Substitutions in a minibinder modelled against a DsbD N-terminal domain-containing protein

The binder covers a largely β-stranded surface of the target, a thiol:disulfide interchange protein DsbD N-terminal domain-containing protein from an Alphaproteobacteria bacterium. The surface combines nonpolar side chains with acidic ones and is bordered by loops. All structures here are computed models, and all binding outcomes are predictions drawn from them, not measurements.

Target sequence: MRRMSRALCCIAALSAAGSWAAGAEPDRQNIIIDNVVVELSATPEGVTACVDAVHGTKLSGPYGVAITALSGPDAWQEKLPKTVAVEEDYFALPLRIELKRRAGATAGGRLQFEVGACQPEGMCVPVELAVDIATLAPTAKQVPCKG

Starting binder, 94 residues: MRFELIAEDPELGLRYYSAMREYISPEGERKTAPLVAVRAVDGKRPFQLVLIGDRIVIFSPSGPRTIPNPGLGPEADLEALLRAAAEYARRLRR

The predicted pose of the binder on its target:
Amino acid sequence: MRRMSRALCCIAALSAAGSWAAGAEPDRQNIIIDNVVVELSATPEGVTACVDAVHGTKLSGPYGVAITALSGPDAWQEKLPKTVAVEEDYFALPLRIELKRRAGATAGGRLQFEVGACQPEGMCVPVELAVDIATLAPTAKQVPCKG
Amino acid sequence: MRFELIAEDPELGLRYYSAMREYISPEGERKTAPLVAVRAVDGKRPFQLVLIGDRIVIFSPSGPRTIPNPGLGPEADLEALLRAAAEYARRLRR
Repeated sequence: MRRMSRALCCIAALSAAGSWAAGAEPDRQNIIIDNVVVELSATPEGVTACVDAVHGTKLSGPYGVAITALSGPDAWQEKLPKTVAVEEDYFALPLRIELKRRAGATAGGRLQFEVGACQPEGMCVPVELAVDIATLAPTAKQVPCKG
Repeated sequence: MRFELIAEDPELGLRYYSAMREYISPEGERKTAPLVAVRAVDGKRPFQLVLIGDRIVIFSPSGPRTIPNPGLGPEADLEALLRAAAEYARRLRR
């Protein structure tokens, strides 16, 4: 009498699909212009900007960080344009800025950031960058500014 | 950004520099444009001017100040910027 044996290999599938998706940074946009770094992330309630600088560049405190709404200025709880400034010669970096949307406002929009970027030798220049926050997907939680 | 010395006025203690700046336009395009910087080199009343497009930023010990330059547009070329810089820096030195 011959026994019929057929082994069916049923392995509980571990989904590997998450590993390739883990390589994408969710919802951040890094912009580097003339040693000024702006990292943007979005939440359902608004936008967080982390403003920093590299290669010995400093940001003038009295010049500040100026923020202008290039589209939809009424979408924000803050009155734009707005300047975040300090009396010290330079900001302590990174600088965290939060902008909250009004309830019911359309997602997206364009902002302009302007800073006074100072060389180590002391010559300062304005640095301007416009960003379109429509390319940011909202996250469930805030992410701290990286240093 | 690399500053290049392009002119001097030793009688007034001024040095003129140029550089190419990069920016992201309101339309989202990465662009380049010239700027002119002026440094007052004598020690009693130091200042820096930076001319970019249609505005002038003044950096001084009393703090930064921005004024319009209505004779120039956002894409003003280097010669136009230098001419405006010389006119304005001379007024500040007087």

In the starting model, the binder's sheet lies over target Met123, Cys124, Val125 and Pro126, with Tyr63 on one flank and Ile33, Leu129 and Ala130 on another. Each round alters the parent sequence, the best design up to that point, and is compared with it.

Round 1. Relative to the parent sequence, Ile52Phe makes the predicted interaction with the target neither stronger nor weaker. Both side chains rest against target Pro126 from the binder's fourth strand. The site appears to have room for an aromatic ring, but the ring finds no new partner. Ile52 is retained.

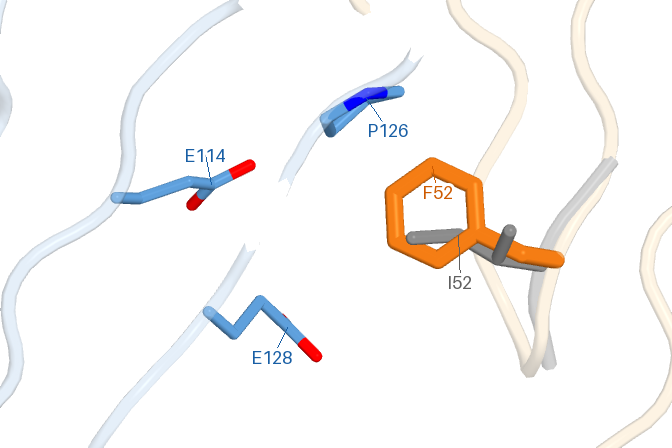
Ile52Phe near target Glu114, Pro126 and Glu128, with the old side chain gray, the new one orange and target residues blue. Throughout, dashed lines are the polar contacts of just the one model drawn; the description keeps to bonds found in a majority of the models.

Round 2. Val50Tyr/Phe59Met reads as a loss for predicted binding. On the fourth strand, Tyr50 keeps valine's contacts with target Val125 and Pro126 and adds a hydrogen bond to the Cys124 backbone. On the fifth, Met59 still meets target Tyr63 but gives up Cys124. The binder shifts, and its Gln48 no longer lies against target Met123. The new bond may not repay the disturbed packing, although the two effects cannot be separated. Neither substitution is kept.

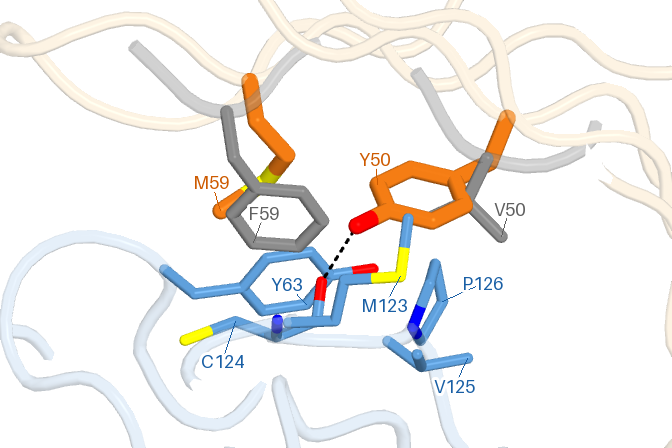
Val50Tyr/Phe59Met beside target Tyr63 and Met123 through Pro126.

Round 3. Our calculations indicate that Val57Tyr disfavors complex formation. This fifth-strand position touches target Tyr63 and Pro126 with either side chain, but binder Ile24 loses its backbone hydrogen bond to target Ala130. The bulkier ring may unsettle strand pairing elsewhere in the interface. Val57 stays.

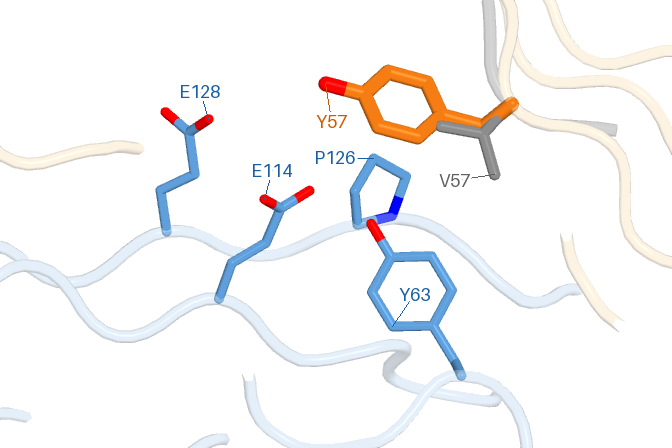
Val57Tyr among target Tyr63, Glu114, Pro126 and Glu128.

Round 4. Arg21Glu/Pro64Asn is a large predicted loss for binding. Arg21, on the second strand, forms a salt bridge with target Glu128; glutamate forfeits it and brings a negative charge close to target Asp34. On the sixth strand, Asn64 keeps proline's contact with target Tyr63 but not with Pro62, and the binder changes position. Charge reversal is a plausible cause, though this round does not isolate it. The pair is discarded.

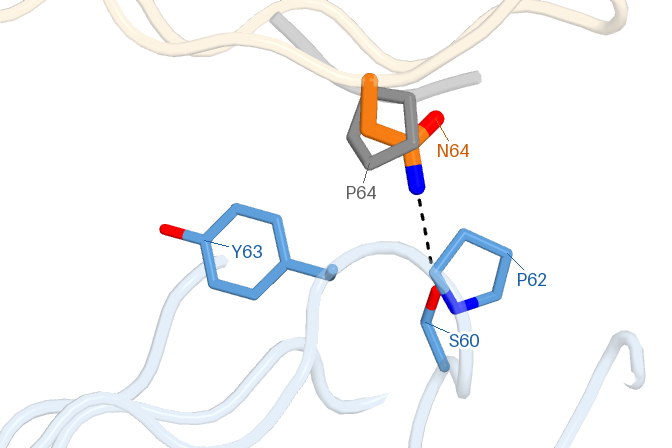
Pro64Asn near target Ser60, Pro62 and Tyr63.

Round 5. Compared with the parent sequence, Arg2Gln/Pro61Lys strengthens the modelled interaction. Both positions lie in binder loops and make no persistent target contact before or after, so the contacts leave the gain unexplained. Both substitutions enter the parent sequence.

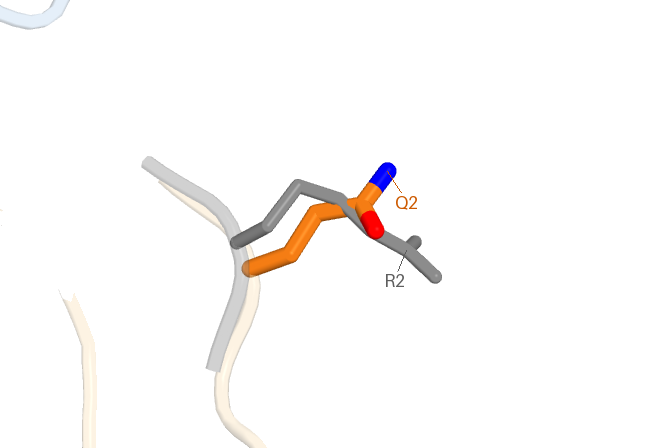
Arg2Gln, with no target residue near enough to be shown.

Round 6. Lys61Pro appears to be of no consequence for predicted binding. Neither residue holds a steady contact with the target. Because this reversion leaves Gln2 as the only difference from the start, it points to Arg2Gln as the likelier source of the previous gain. The parent sequence keeps Lys61.

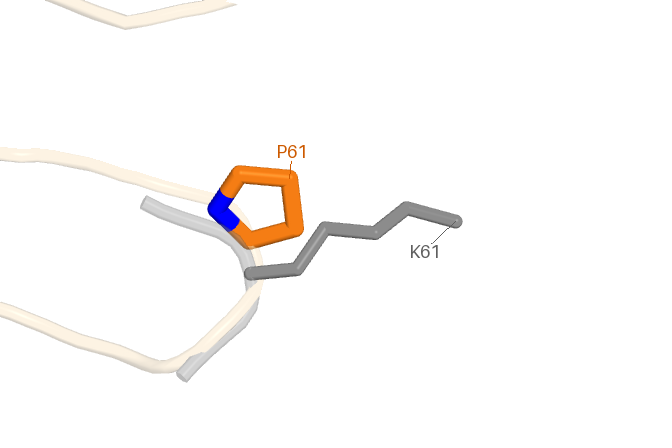
Lys61Pro, with no target residue within the close-up.

Round 7. The calculations indicate that Phe3Tyr/Arg21Lys strongly disfavors complex formation. In the binder's N-terminal loop, Phe3 contacts target Gln119, Met123 and Val125, whereas the more polar Tyr3 keeps only Met123. Lys21 preserves the positive charge but not the Glu128 salt bridge, instead lying along target Val125 and Val127 and hydrogen bonding to the Pro126 backbone. Backbone hydrogen bonds from binder Met1 to target Gln119 and from binder Glu22 to target Asp34 disappear, as does the close approach of those two acids. Either substitution could be responsible, and both are dropped.

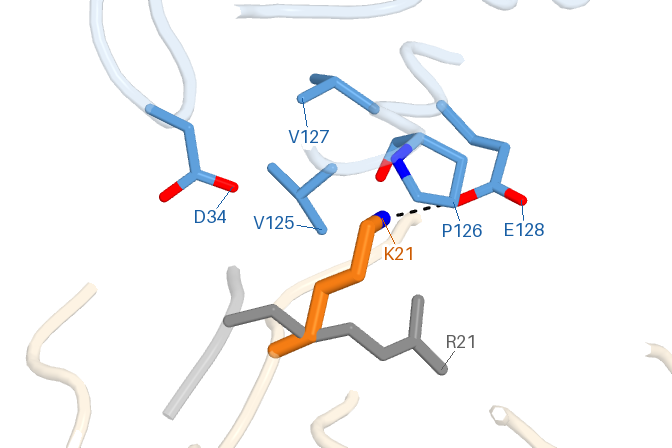
Arg21Lys beside target Asp34 and Val125 through Glu128.

Round 8. Val57Tyr, now in the updated parent sequence, is again a computed loss for binding. Tyrosine retains the contact with target Pro126 and gains a hydrogen bond to Glu128. However, binder Ile24 loses its backbone pairing with target Glu128 and Ala130, and binder Arg55 its salt bridge with target Glu114. Pairing at Ala130 fails in both tyrosine models, which supports a preference for the compact valine. Val57 remains.

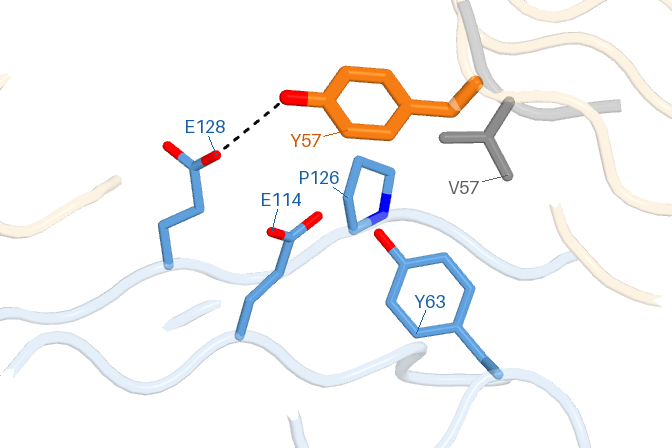
Val57Tyr with target Tyr63, Glu114, Pro126 and Glu128 around it.

Round 9. Relative to the parent sequence, Val50Ala makes the predicted interaction much weaker. Alanine reaches target Pro126 but no longer Val125. Contacts of binder Ile24 with target Ala130 and of binder Pro64 with target Pro62 also lapse. Valine's branched side chain probably fills a central space that a methyl group cannot, and it is retained.

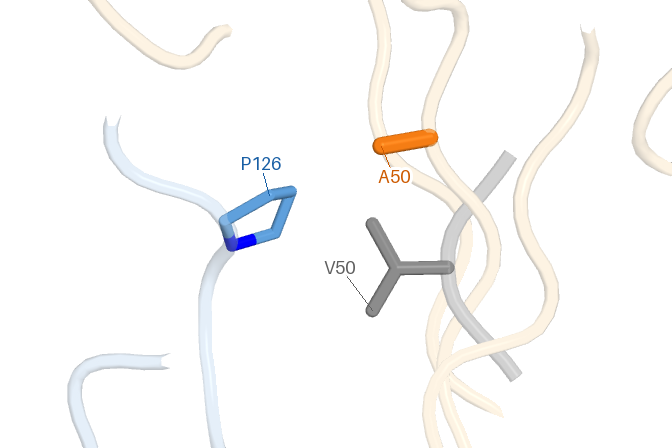
Val50Ala at target Pro126, with the old binder superimposed on the new pose.

Round 10. Asn69Leu emerges as a gain for predicted binding. This loop position has no lasting target contact with either residue, and binder Pro64 even loses touch with target Pro62. The contacts do not account for the result; an effect on the binder's own fold is one possibility. Leu69 is carried forward.

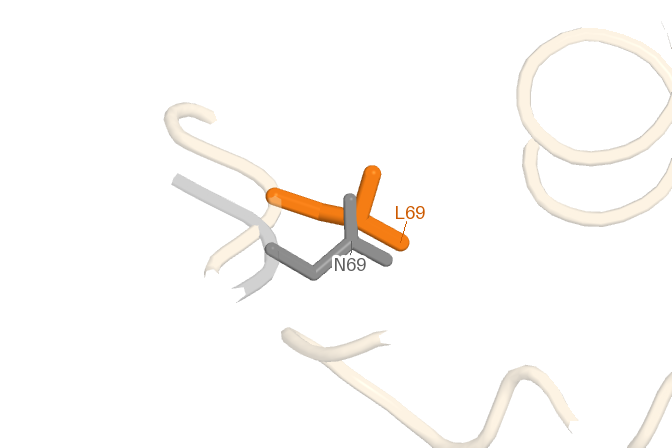
Asn69Leu, with no target residue close enough to appear.

Round 11. Our calculations indicate that Leu35Pro strongly disfavors complex formation. Leu35, on the third strand, lies against target Val125. With proline, no reliable placement of the binder is obtained, so new contacts cannot be assigned. Proline lacks a backbone amide hydrogen and may disrupt the sheet that presents the binding face. Leu35 stays.

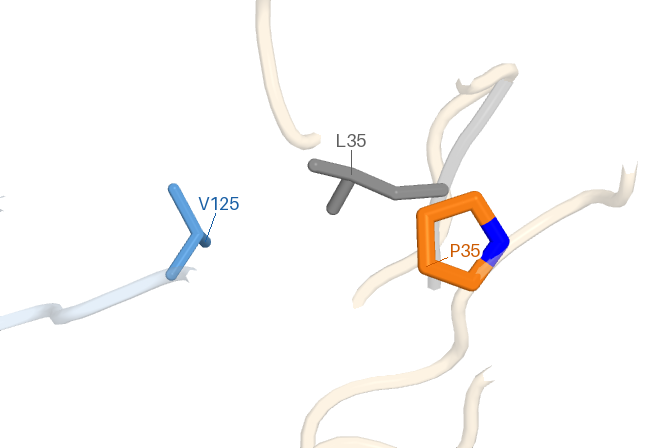
Leu35Pro near target Val125.

Round 12. Glu22Lys is a predicted gain for binding. On the second strand, both residues contact target Ile33 and Asp34 and make a backbone hydrogen bond to Asp34. Glutamate, however, places a negative charge beside that aspartate. Lysine removes the pairing of like charges without forming a salt bridge, so relief of repulsion is the likely benefit. Binder Pro26 gains contact with target Leu70, while binder Arg30 loses a hydrogen bond to the target Ile32 backbone. Lys22 joins the parent sequence.

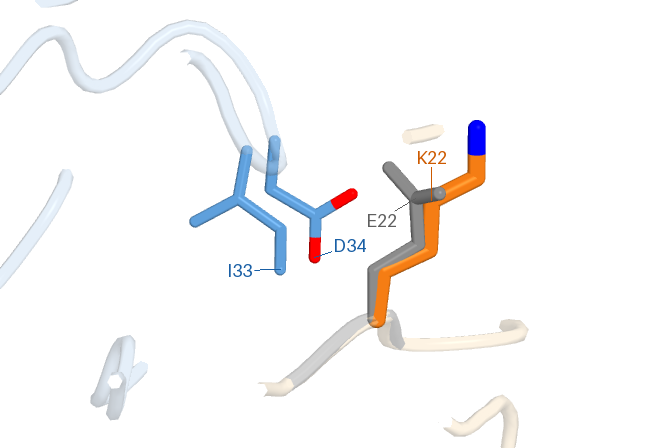
Glu22Lys next to target Ile33 and Asp34.

Round 13. Against the parent sequence, Arg21Phe greatly weakens the modelled interaction. The ring touches target Glu128 but cannot replace the salt bridge. Nearby, binder Lys22 loses its backbone hydrogen bond to target Asp34, and binder Ile24 and Pro26 part from target Ile33 and Leu70, respectively. This single substitution, consistent with rounds 4 and 7, suggests that the arginine salt bridge anchors the second strand. Arg21 is kept.

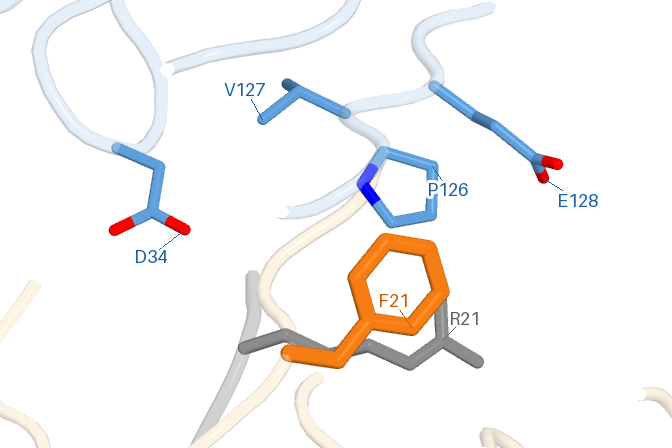
Arg21Phe near target Asp34, Pro126, Val127 and Glu128.

Round 14. Pro64Ala amounts to a loss for predicted binding. Alanine still contacts target Tyr63, and binder Val57 now does too, so the contacts offer no clear explanation. Proline may suit the tyrosine ring better or stiffen the local backbone, advantages that the asparagine of round 4 would also lack. Pro64 remains.

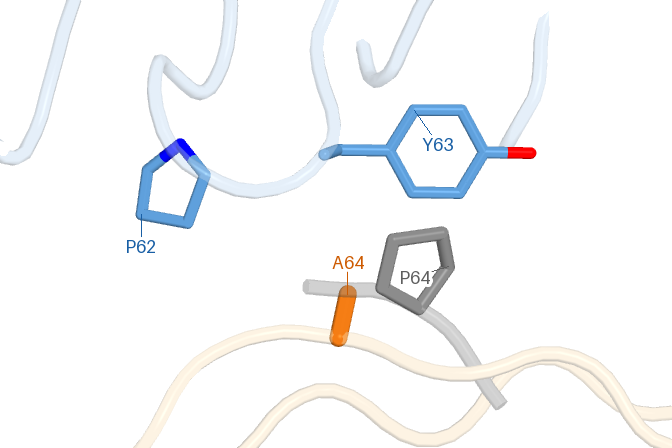
Pro64Ala beside target Pro62 and Tyr63.

Round 15. The calculations indicate that Ser25Thr disfavors complex formation. Serine, on the second strand, only grazes target Ala130, and threonine adds a marginal contact with Arg110. Binder Gln48 gains contact with target Cys124, but target Glu128 loses both its contact with binder Tyr23 and its backbone hydrogen bond with binder Ile24. The extra methyl group may disturb the alignment of the paired strands. Ser25 is retained.

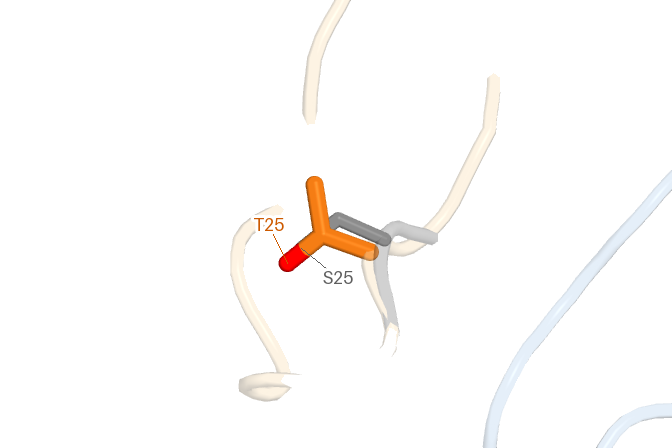
Ser25Thr, with no target residue near enough for display.

Round 16. Ile24Val is a computed loss for binding. Ile24 lies against target Ile33, Leu129 and Ala130 while its backbone pairs with Glu128 and Ala130. The shorter valine gives up Leu129 and the Glu128 hydrogen bond, and binder Lys22 separates from target Ile33. Isoleucine's extra carbon seems to help seat the strand in this nonpolar patch. Ile24 stays.

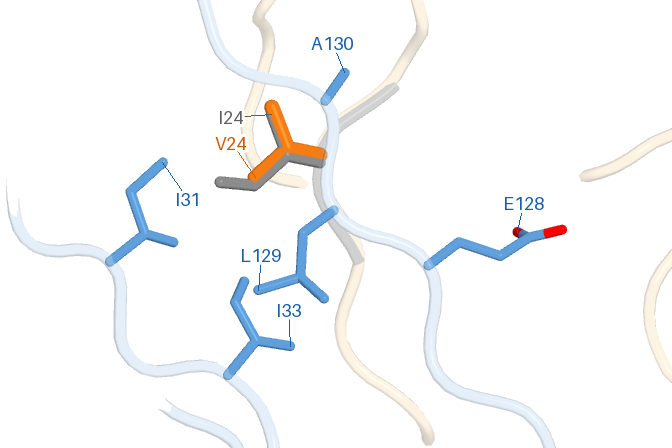
Ile24Val among target Ile31, Ile33, Glu128, Leu129 and Ala130.

The best design overall is that of round 12, which carries Arg2Gln/Glu22Lys/Pro61Lys/Asn69Leu. It is predicted to bind far better than the starting design, and its interface is modelled with confidence. In this model Lys61 forms a salt bridge with target Asp89, a contact not steadily present when the lysine was introduced.

Final binder: MQFELIAEDPELGLRYYSAMRKYISPEGERKTAPLVAVRAVDGKRPFQLVLIGDRIVIFSKSGPRTIPLPGLGPEADLEALLRAAAEYARRLRR

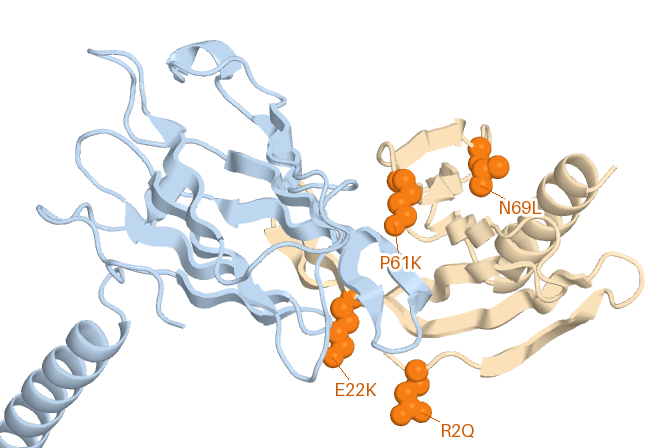
The whole final complex, with the target pale blue, the binder pale orange and side chains that differ from the start as orange spheres.

The predictions favor a binder that covers target Met123 through Pro126 with closely fitted nonpolar side chains: Phe3, Leu35, Val50, Val57 and Phe59, with isoleucine or phenylalanine at 52. Phe3 and Phe59 were altered only alongside other residues, so their individual importance is less certain. Pro64 is preferred against target Tyr63. Along the second strand, the models favor Ile24 in the nonpolar patch, its backbone paired with target Glu128 and Ala130, and a small serine at 25.

The target's acidic residues are best met by basic ones: Arg21 at Glu128, Lys22 beside Asp34, and Arg55, which was never varied, at Glu114 and Glu128. Gln2 and Leu69 are also favored, for reasons the contacts do not reveal. The predictions argue against acidic side chains near target Asp34, loss of the Arg21 salt bridge, smaller residues at 24 or 50, tyrosine at 57 and proline at 35. A new side-chain hydrogen bond is not expected to help when it costs existing packing or strand pairing.